User: The target is a multiprotein-bridging factor 1 family protein from Streptomyces.

Target sequence: MTEEQARGLGEYIKRLRESKGRGVRELARWSGLDAEVILRLESGHARHPRLDTLSSLASALEITLVDMLAESGQTTACGVPCIAAHLRQCYGHLPESVIREVEERVHRAASENDGVQQDLPPQQT

Starting nanobody, numbered sequentially: QVQLQESGGGLVQSGGSLRLSCAASRNISIFNRMGWYRQAPGNQRELVASILSNGHKGYVDSVKGRFTISRDIAENTVYLQMNSLNPEDTAVYYCKGFERYYLTASTYWGKGTQVTVSS

Predicted structure:
């Protein structure tokens, strides 16, 4: 990731941790990560964080991995097609029904903003 | 939907032990995090112990060394072994499951089980 993306990710993780009233030592305890790993992430010095590290943090902070990536600035603000393309690129081994459910939830949330050429008619079997 | 049901609470003397169970209606391997929370009267609910999908276990300092979280995936059950209980451990204990996927997350709570430690 870029230096700007790494800084954004670190700032988001720090804000979220602090909003929950947790110190770095506490987050290390609940995530199973070394405190040094968390500090490097929060300072923006981890340019290539491992997916398992991010997954452990997401679980300990009880957020989705997509929320973590989107808030870090790794994805630009975009409509449903952009998010779905990102999910398929990163998680293409997963069932299409799961990816479609995510698309539908994002689309429904965005429907108040007049972006509606596509009510995805799910074909379910 | 997943239903969580706690059991194993009760009255115990100080220094005693209890084992809490949290039975899930479906496969607990879906949870990224399962945990035990407790709430004493007049207090906020606090996280006591958690177990992540990768097996990592975490504890609040006040119970570390006395409490052990574990799970049995075949039985869809998470346990909290509580040893060396003292009156400060008196609370309603709740089981929580957190399922995280792509853009969605779901939280499931049990109804709680009372633990009372007498001096």
């Amino acid at each position: 990731m870029t230096e700007e993306q790494a800084r954004g990710l670190g700032e988001y993780i720090k804000r979220l941790r602090e909003s929950k009233g947790r110190g770095v030592r506490e987050l290390a305890r609940w995530s199973g990560l070394d405190a040094e790993v968390i500090l490097r992430l929060e300072s923006g010095h981890a340019r290539h964080p491992r997916l398992d590290t991010l997954s452990s943090l997401a679980s300990a902070l009880e957020i989705t991995l997509v929320d973590m990536l989107a808030e870090s600035g790794q994805t630009t603000a975009c409509g449903v097609p952009c998010i779905a393309a990102h999910l398929r690129q990163c998680y293409g081994h997963l069932p299409e029904s799961v990816i479609r459910e995510v698309e539908e939830r994002v689309h429904r949330a965005a429907s108040e903003n007049d972006g509606v050429q596509q009510d995805l008619p799910p074909q379910q079997t | 939907q997943v239903q969580l049901q706690e059991s194993g609470g009760g009255l115990v003397q100080s220094g005693g032990s209890l084992r809490l169970s949290c039975a899930a209606s479906r496969n607990i391997s879906i949870f990224n995090r399962m945990g035990w929370y407790r709430q004493a009267p007049g207090n906020q609910r606090e996280l006591v112990a958690s177990i992540l999908s990768n097996g990592h276990k975490g504890y609040v300092d006040s119970v570390k060394g006395r409490f052990t979280i574990s799970r049995d995936i075949a039985e869809n059950t998470v346990y909290l072994q509580m040893n060396s209980l003292n009156p400060e451990d008196t609370a309603v204990y709740y089981c929580k499951g957190f399922e995280r996927y792509y853009l969605t997350a779901s939280t499931y709570w049990g109804k709680g089980t009372q633990v009372t430690v007498s001096s």

Reply: All structures and binding outcomes here are computed predictions, not measurements.

User: The first trial changes the binder's arginine 33 to tyrosine and tyrosine 102 to lysine. Does it bind better or worse?

Reply: Much worse, by prediction, so the starting sequence remains the working design. Originally, Arg33 in CDR1 forms a salt bridge with target Glu62, and Tyr102 in CDR3 rests against target Leu87 and Val98. The variant cannot be placed reliably. Removing a charge pair and putting a charge beside hydrophobic residues could both hurt.

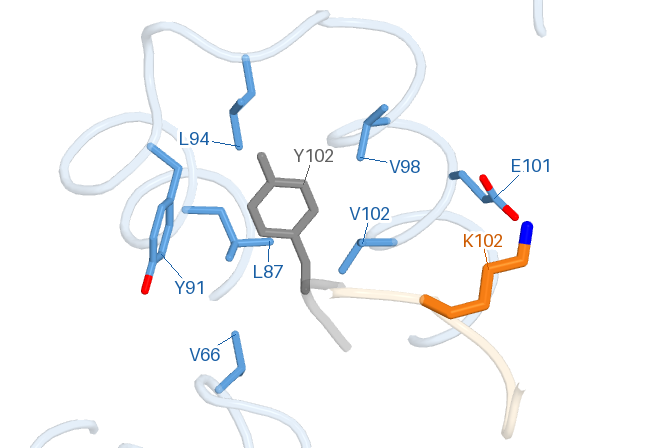
Tyrosine 102 to lysine near target Leu87 and Val98, with the old side chain gray, the new one orange and target residues blue. Throughout, dashed lines are the polar contacts of just the one model drawn; the text goes by what most predictions agree on, which may be fewer bonds.

User: What happens with phenylalanine 98 to leucine and tyrosine 102 to glutamate?

Reply: Predicted binding falls sharply, with no dependable pose. The binder's Phe98, in CDR3, lies against target Glu62 and Ile63. Leucine may cover that loop less well, and glutamate may suit Tyr102's hydrophobic surroundings poorly.

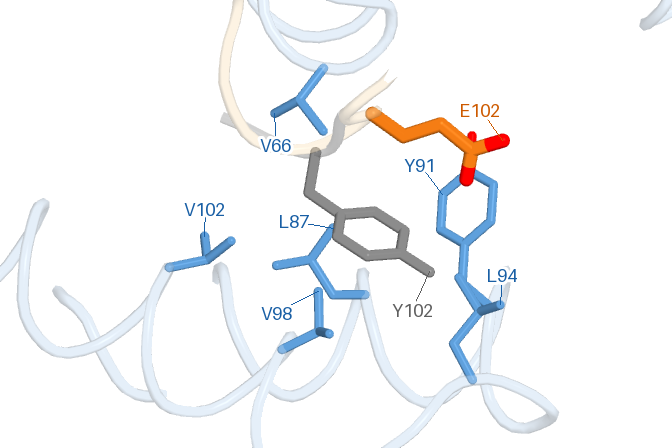
Tyrosine 102 to glutamate, with target Leu87, Tyr91 and Val98.

User: Would arginine 33 to lysine with leucine 103 to glutamate bind less well?

Reply: No, it is predicted to bind better and becomes the working design. The pose shifts. Lys33 keeps the salt bridge to target Glu62 but loses arginine's hydrogen bond to the target's Ala60 backbone. In CDR3, Leu103 touched target Val66, Val102 and Val106, whereas Glu103 keeps only Val66. These losses don't explain the gain.

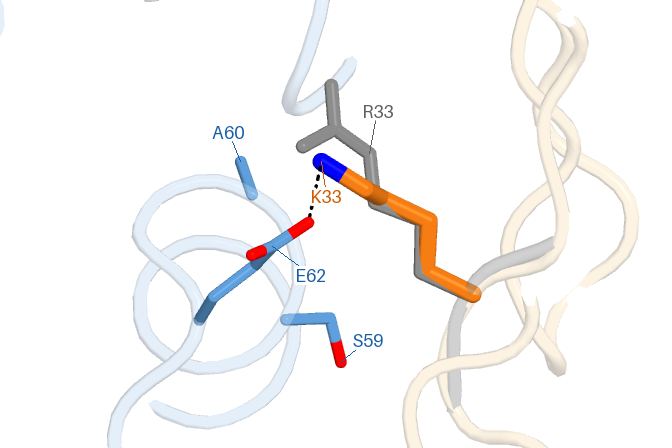
Arginine 33 to lysine, with target Ser59, Ala60 and Glu62.

User: Up, down or flat after lysine 57 to isoleucine and glycine 58 to alanine?

Reply: Up, in the prediction, and both CDR2 changes carry forward. The pose moves again. Position 57 has no lasting target contact before or after. Gly58 only grazed target Arg29 and Trp30, while Ala58 sits against both. Its methyl group plausibly fills a small gap beside that helix, though neither change appears alone.

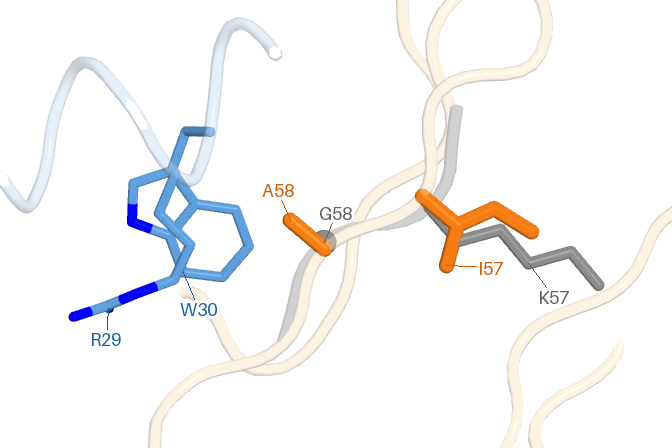
Glycine 58 to alanine and lysine 57 to isoleucine, with target Arg29 and Trp30.

User: I'm considering lysine 33 to arginine with serine 50 to leucine. Better or worse than the working design?

Reply: Far worse; predicted binding drops and the pose becomes uncertain. Lys33 paired with target Glu62, and Ser50 in CDR2 touched target Trp30. Arginine made that same salt bridge in the starting design, so I suspect leucine is too bulky beside Trp30.

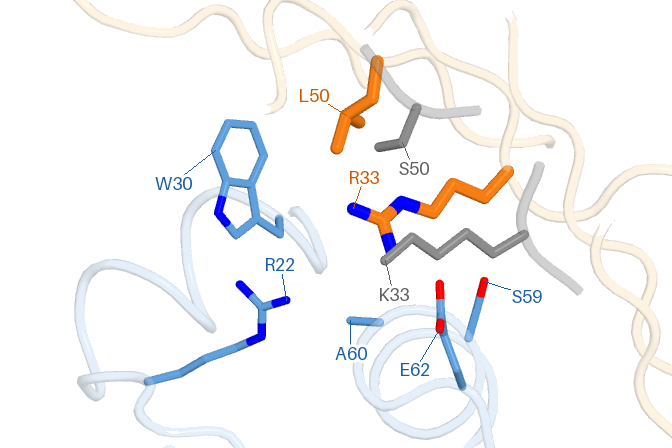
Lysine 33 to arginine and serine 50 to leucine, with target Arg22, Trp30 and Glu62.

User: What do lysine 96 to arginine and glutamate 103 to tyrosine do?

Reply: Binding likely goes down, so neither is kept. Arg96 in CDR3 preserves lysine's salt bridge with target Glu62, and Tyr103 touches target Val66 as glutamate did. The contacts don't account for the decline.

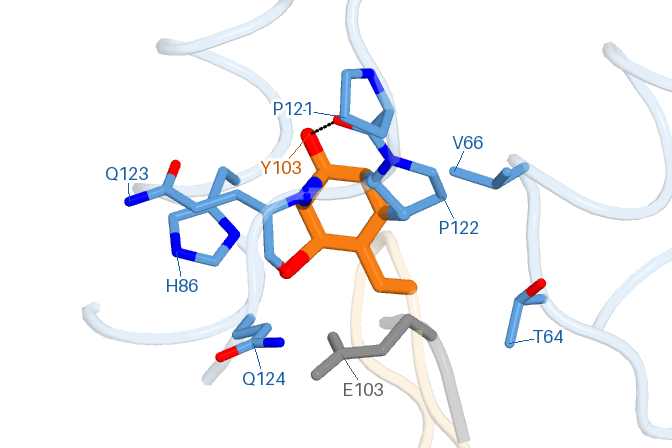
Glutamate 103 to tyrosine, with target Thr64, Val66 and His86.

User: Would leucine 52 to arginine with tyrosine 102 to aspartate weaken binding?

Reply: Yes, greatly, according to the model, which finds no convincing placement. Leu52 in CDR2 leaned on target Ser31, and Tyr102, in the working design's pose, made a backbone hydrogen bond with target Thr64. A long, charged arginine may fit poorly where leucine sat, but aspartate could equally be responsible.

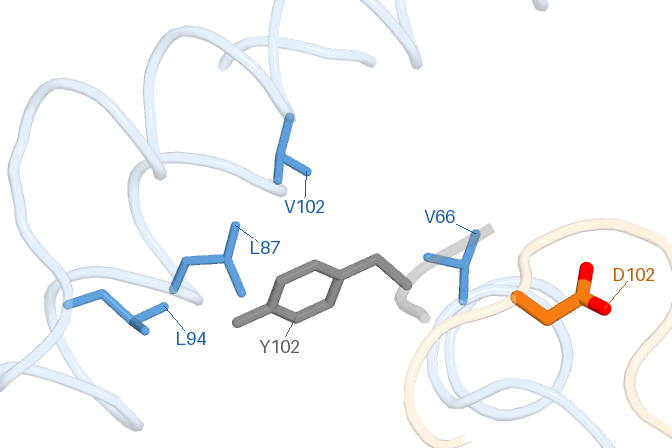
Tyrosine 102 to aspartate, with target Val66, Leu87 and Leu94.

User: Asparagine 32 to phenylalanine and tyrosine 102 to valine: up, down or flat?

Reply: Far down, as computed. In CDR1, Asn32 brushed target Ser59, and Phe32 only skims Ser55 and Ser59, so the ring finds little to hold. Val102 meets target Val66 but lacks the backbone hydrogen bond to Thr64. That may be a poor exchange.

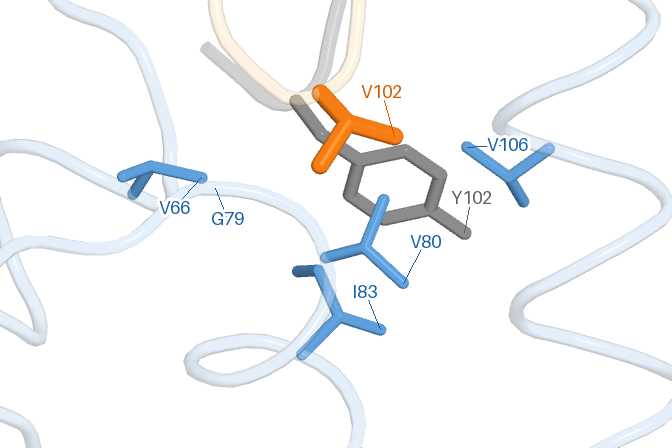
Tyrosine 102 to valine, with target Val66, Val80 and Ile83.

User: Should I expect better or worse binding from tyrosine 101 to glutamate and tyrosine 102 to glycine?

Reply: Better; predicted binding improves, and this becomes the working design. Binder position 101 has no persistent target contact either way. Gly102 gives up the Thr64 hydrogen bond and only lightly touches target Thr64, Val66 and Glu101. However, the binder's Glu103 gains a backbone hydrogen bond with target Glu101. Glycine's flexibility may let CDR3 settle differently, though the credit belongs to the pair.

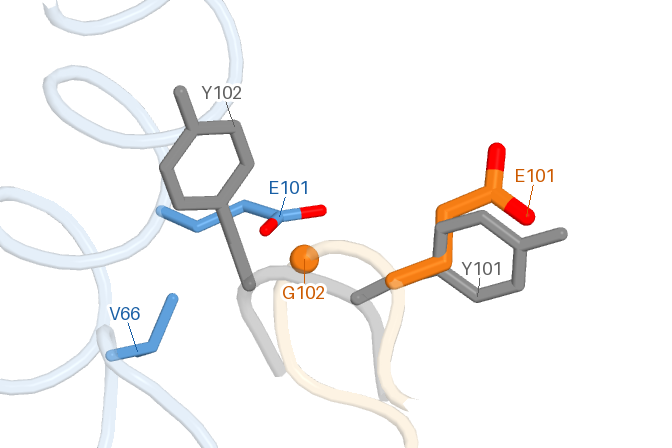
Tyrosine 102 to glycine and tyrosine 101 to glutamate, with target Val66 and Glu101.

User: What happens with lysine 33 to isoleucine and glutamate 103 to phenylalanine?

Reply: Binding likely drops steeply. Ile33 loses the salt bridge to target Glu62 and merely grazes Ser59. Glu103, which in the working design also pairs with target Arg105, gives way to a ring that touches Val66 and Arg105 but has neither that salt bridge nor the backbone hydrogen bond. Binder Arg100 gains a hydrogen bond to target Ser55, apparently too little to offset two lost charge pairs.

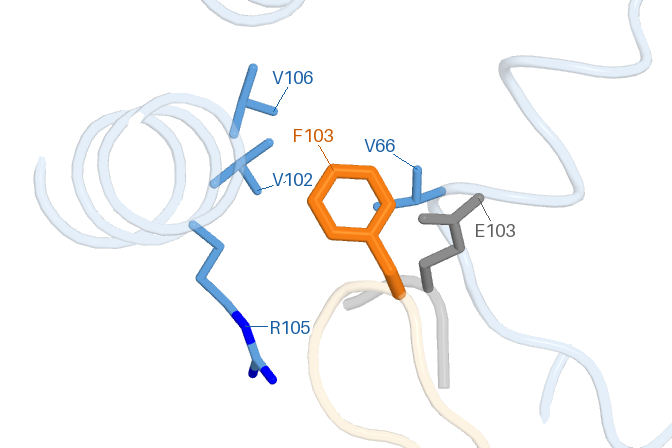
Glutamate 103 to phenylalanine, with target Val66, Arg105 and Val106.

User: Would phenylalanine 98 to glutamine with glycine 102 to serine bind less well?

Reply: Yes, much less well in the prediction, with no trustworthy pose. Polar glutamine removes the ring lying against target Glu62 and Ile63. Gly102 made only slight contact, but serine could restrict how the loop bends.

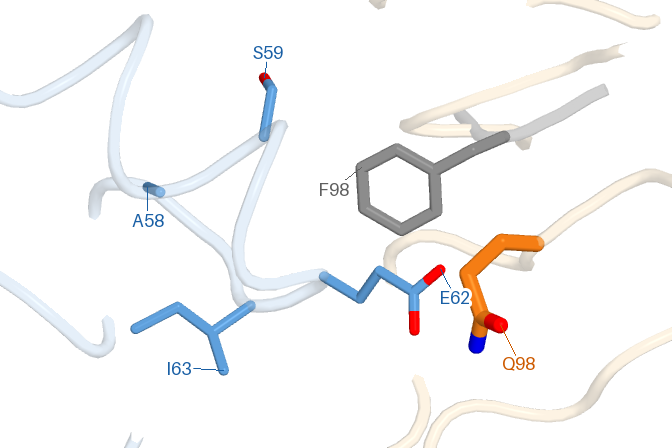
Phenylalanine 98 to glutamine, with target Ser59, Glu62 and Ile63.

User: Up, down or flat for tyrosine 59 to aspartate and phenylalanine 98 to tryptophan?

Reply: Sharply down, the model says, and it cannot settle on a pose. Tyr59 in CDR2 was in only faint contact with target Arg29 and Trp30. Tryptophan keeps position 98 aromatic but may be too large beside target Glu62 and Ile63. Either change could be the cause.

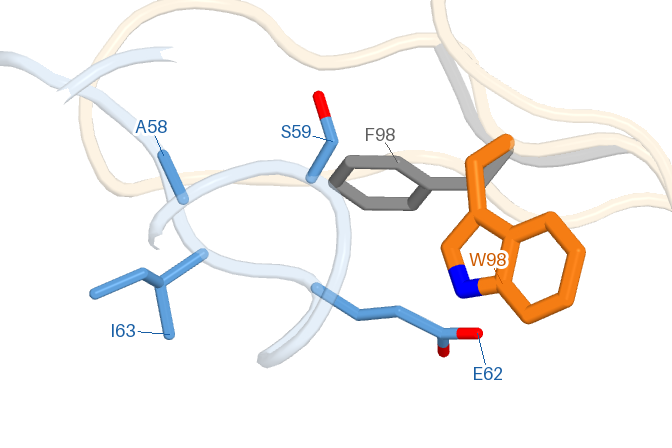
Phenylalanine 98 to tryptophan, with target Ser59, Glu62 and Ile63.

User: I'm weighing alanine 58 to aspartate with threonine 104 to isoleucine. Better or worse?

Reply: Much worse, with predicted binding falling and the placement unclear. The binder's Ala58 fitted against target Arg29 and Trp30. Aspartate might seem a partner for the arginine, but it could crowd a charge against the tryptophan ring. Thr104 in CDR3 only brushed target Thr64, so isoleucine's part is hard to judge.

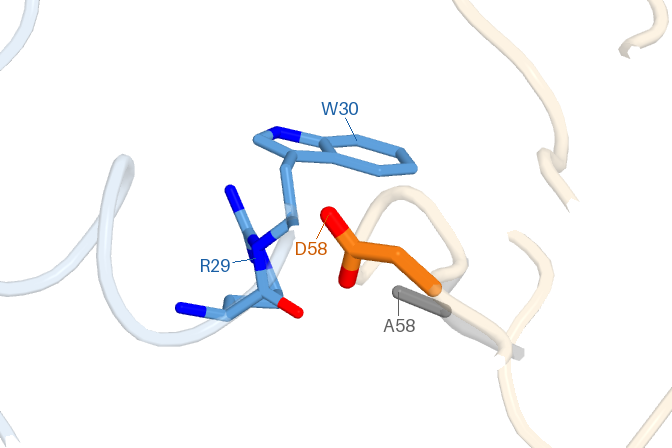
Alanine 58 to aspartate, with target Arg29 and Trp30.

User: What comes of lysine 33 to glutamate and alanine 105 to threonine?

Reply: Binding likely falls a long way, and no reliable pose emerges. Lys33 sat near the like-charged target Arg22, which glutamate might suit. But the reversal also replaces the salt bridge to target Glu62 with probable repulsion. Ala105 in CDR3 scarcely reached target Thr64, making threonine the less obvious suspect.

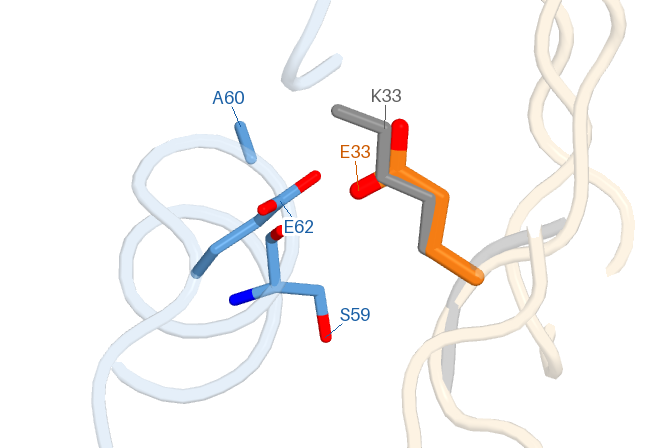
Lysine 33 to glutamate, with target Ser59, Ala60 and Glu62.

User: Would phenylalanine 98 to arginine with glycine 102 to leucine bind less well?

Reply: Yes, far less well by prediction, again without a credible pose. Arginine could in principle pair with target Glu62, but it sacrifices the ring against Ile63. Leucine adds bulk and limits flexibility where Gly102 hardly touched the target.

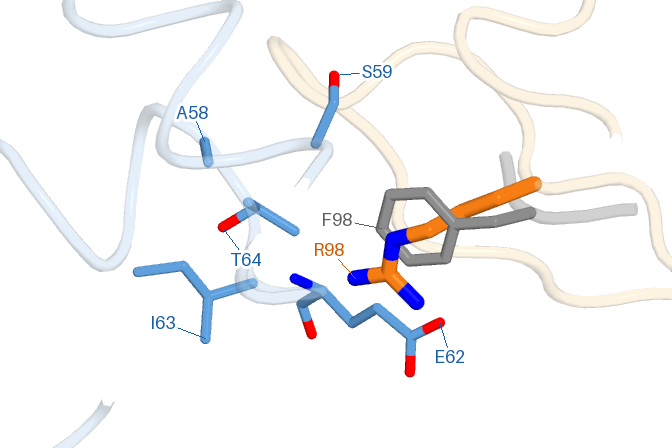
Phenylalanine 98 to arginine, with target Glu62, Ile63 and Thr64.

User: Which design is best overall?

Reply: The working design with Lys33, Ile57, Ala58, Glu101, Gly102 and Glu103. It is predicted to bind far better than the starting nanobody, with moderate confidence in the modelled interface.

Its sequence: QVQLQESGGGLVQSGGSLRLSCAASRNISIFNKMGWYRQAPGNQRELVASILSNGHIAYVDSVKGRFTISRDIAENTVYLQMNSLNPEDTAVYYCKGFEREGETASTYWGKGTQVTVSS

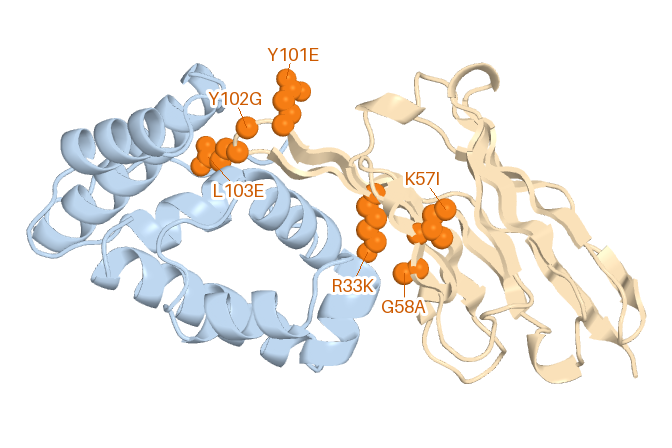
The whole final complex, with the target pale blue, the binder pale orange and the side chains that differ from the start as orange spheres.

User: What does this target want from a binder?

Reply: The predictions favor positive charges around target Glu62, supplied by binder Lys33 and Lys96, and binder Phe98 lying against Glu62 and Ile63. Nearby, binder Arg100 touches target Ala58 and Thr64 and hydrogen-bonds to Ser59.

Along the target's Arg29 to Gly32 stretch, they favor a close fit: binder Leu47, small Ser50 and small Ala58 at Trp30, and Leu52 at Ser31. Binder His56 hydrogen-bonds to the backbone there, and Asp61 pairs with target Arg29. In CDR3, they favor Gly102 beside an acidic residue 103, which reaches target Val66, Glu101 and Arg105.

They argue against removing the positive charge at binder position 33, replacing Phe98, adding bulk at 50, placing charge at 52 or 58, or putting an aromatic ring at 103. Every trial pairs two changes, so each single-position preference remains an inference.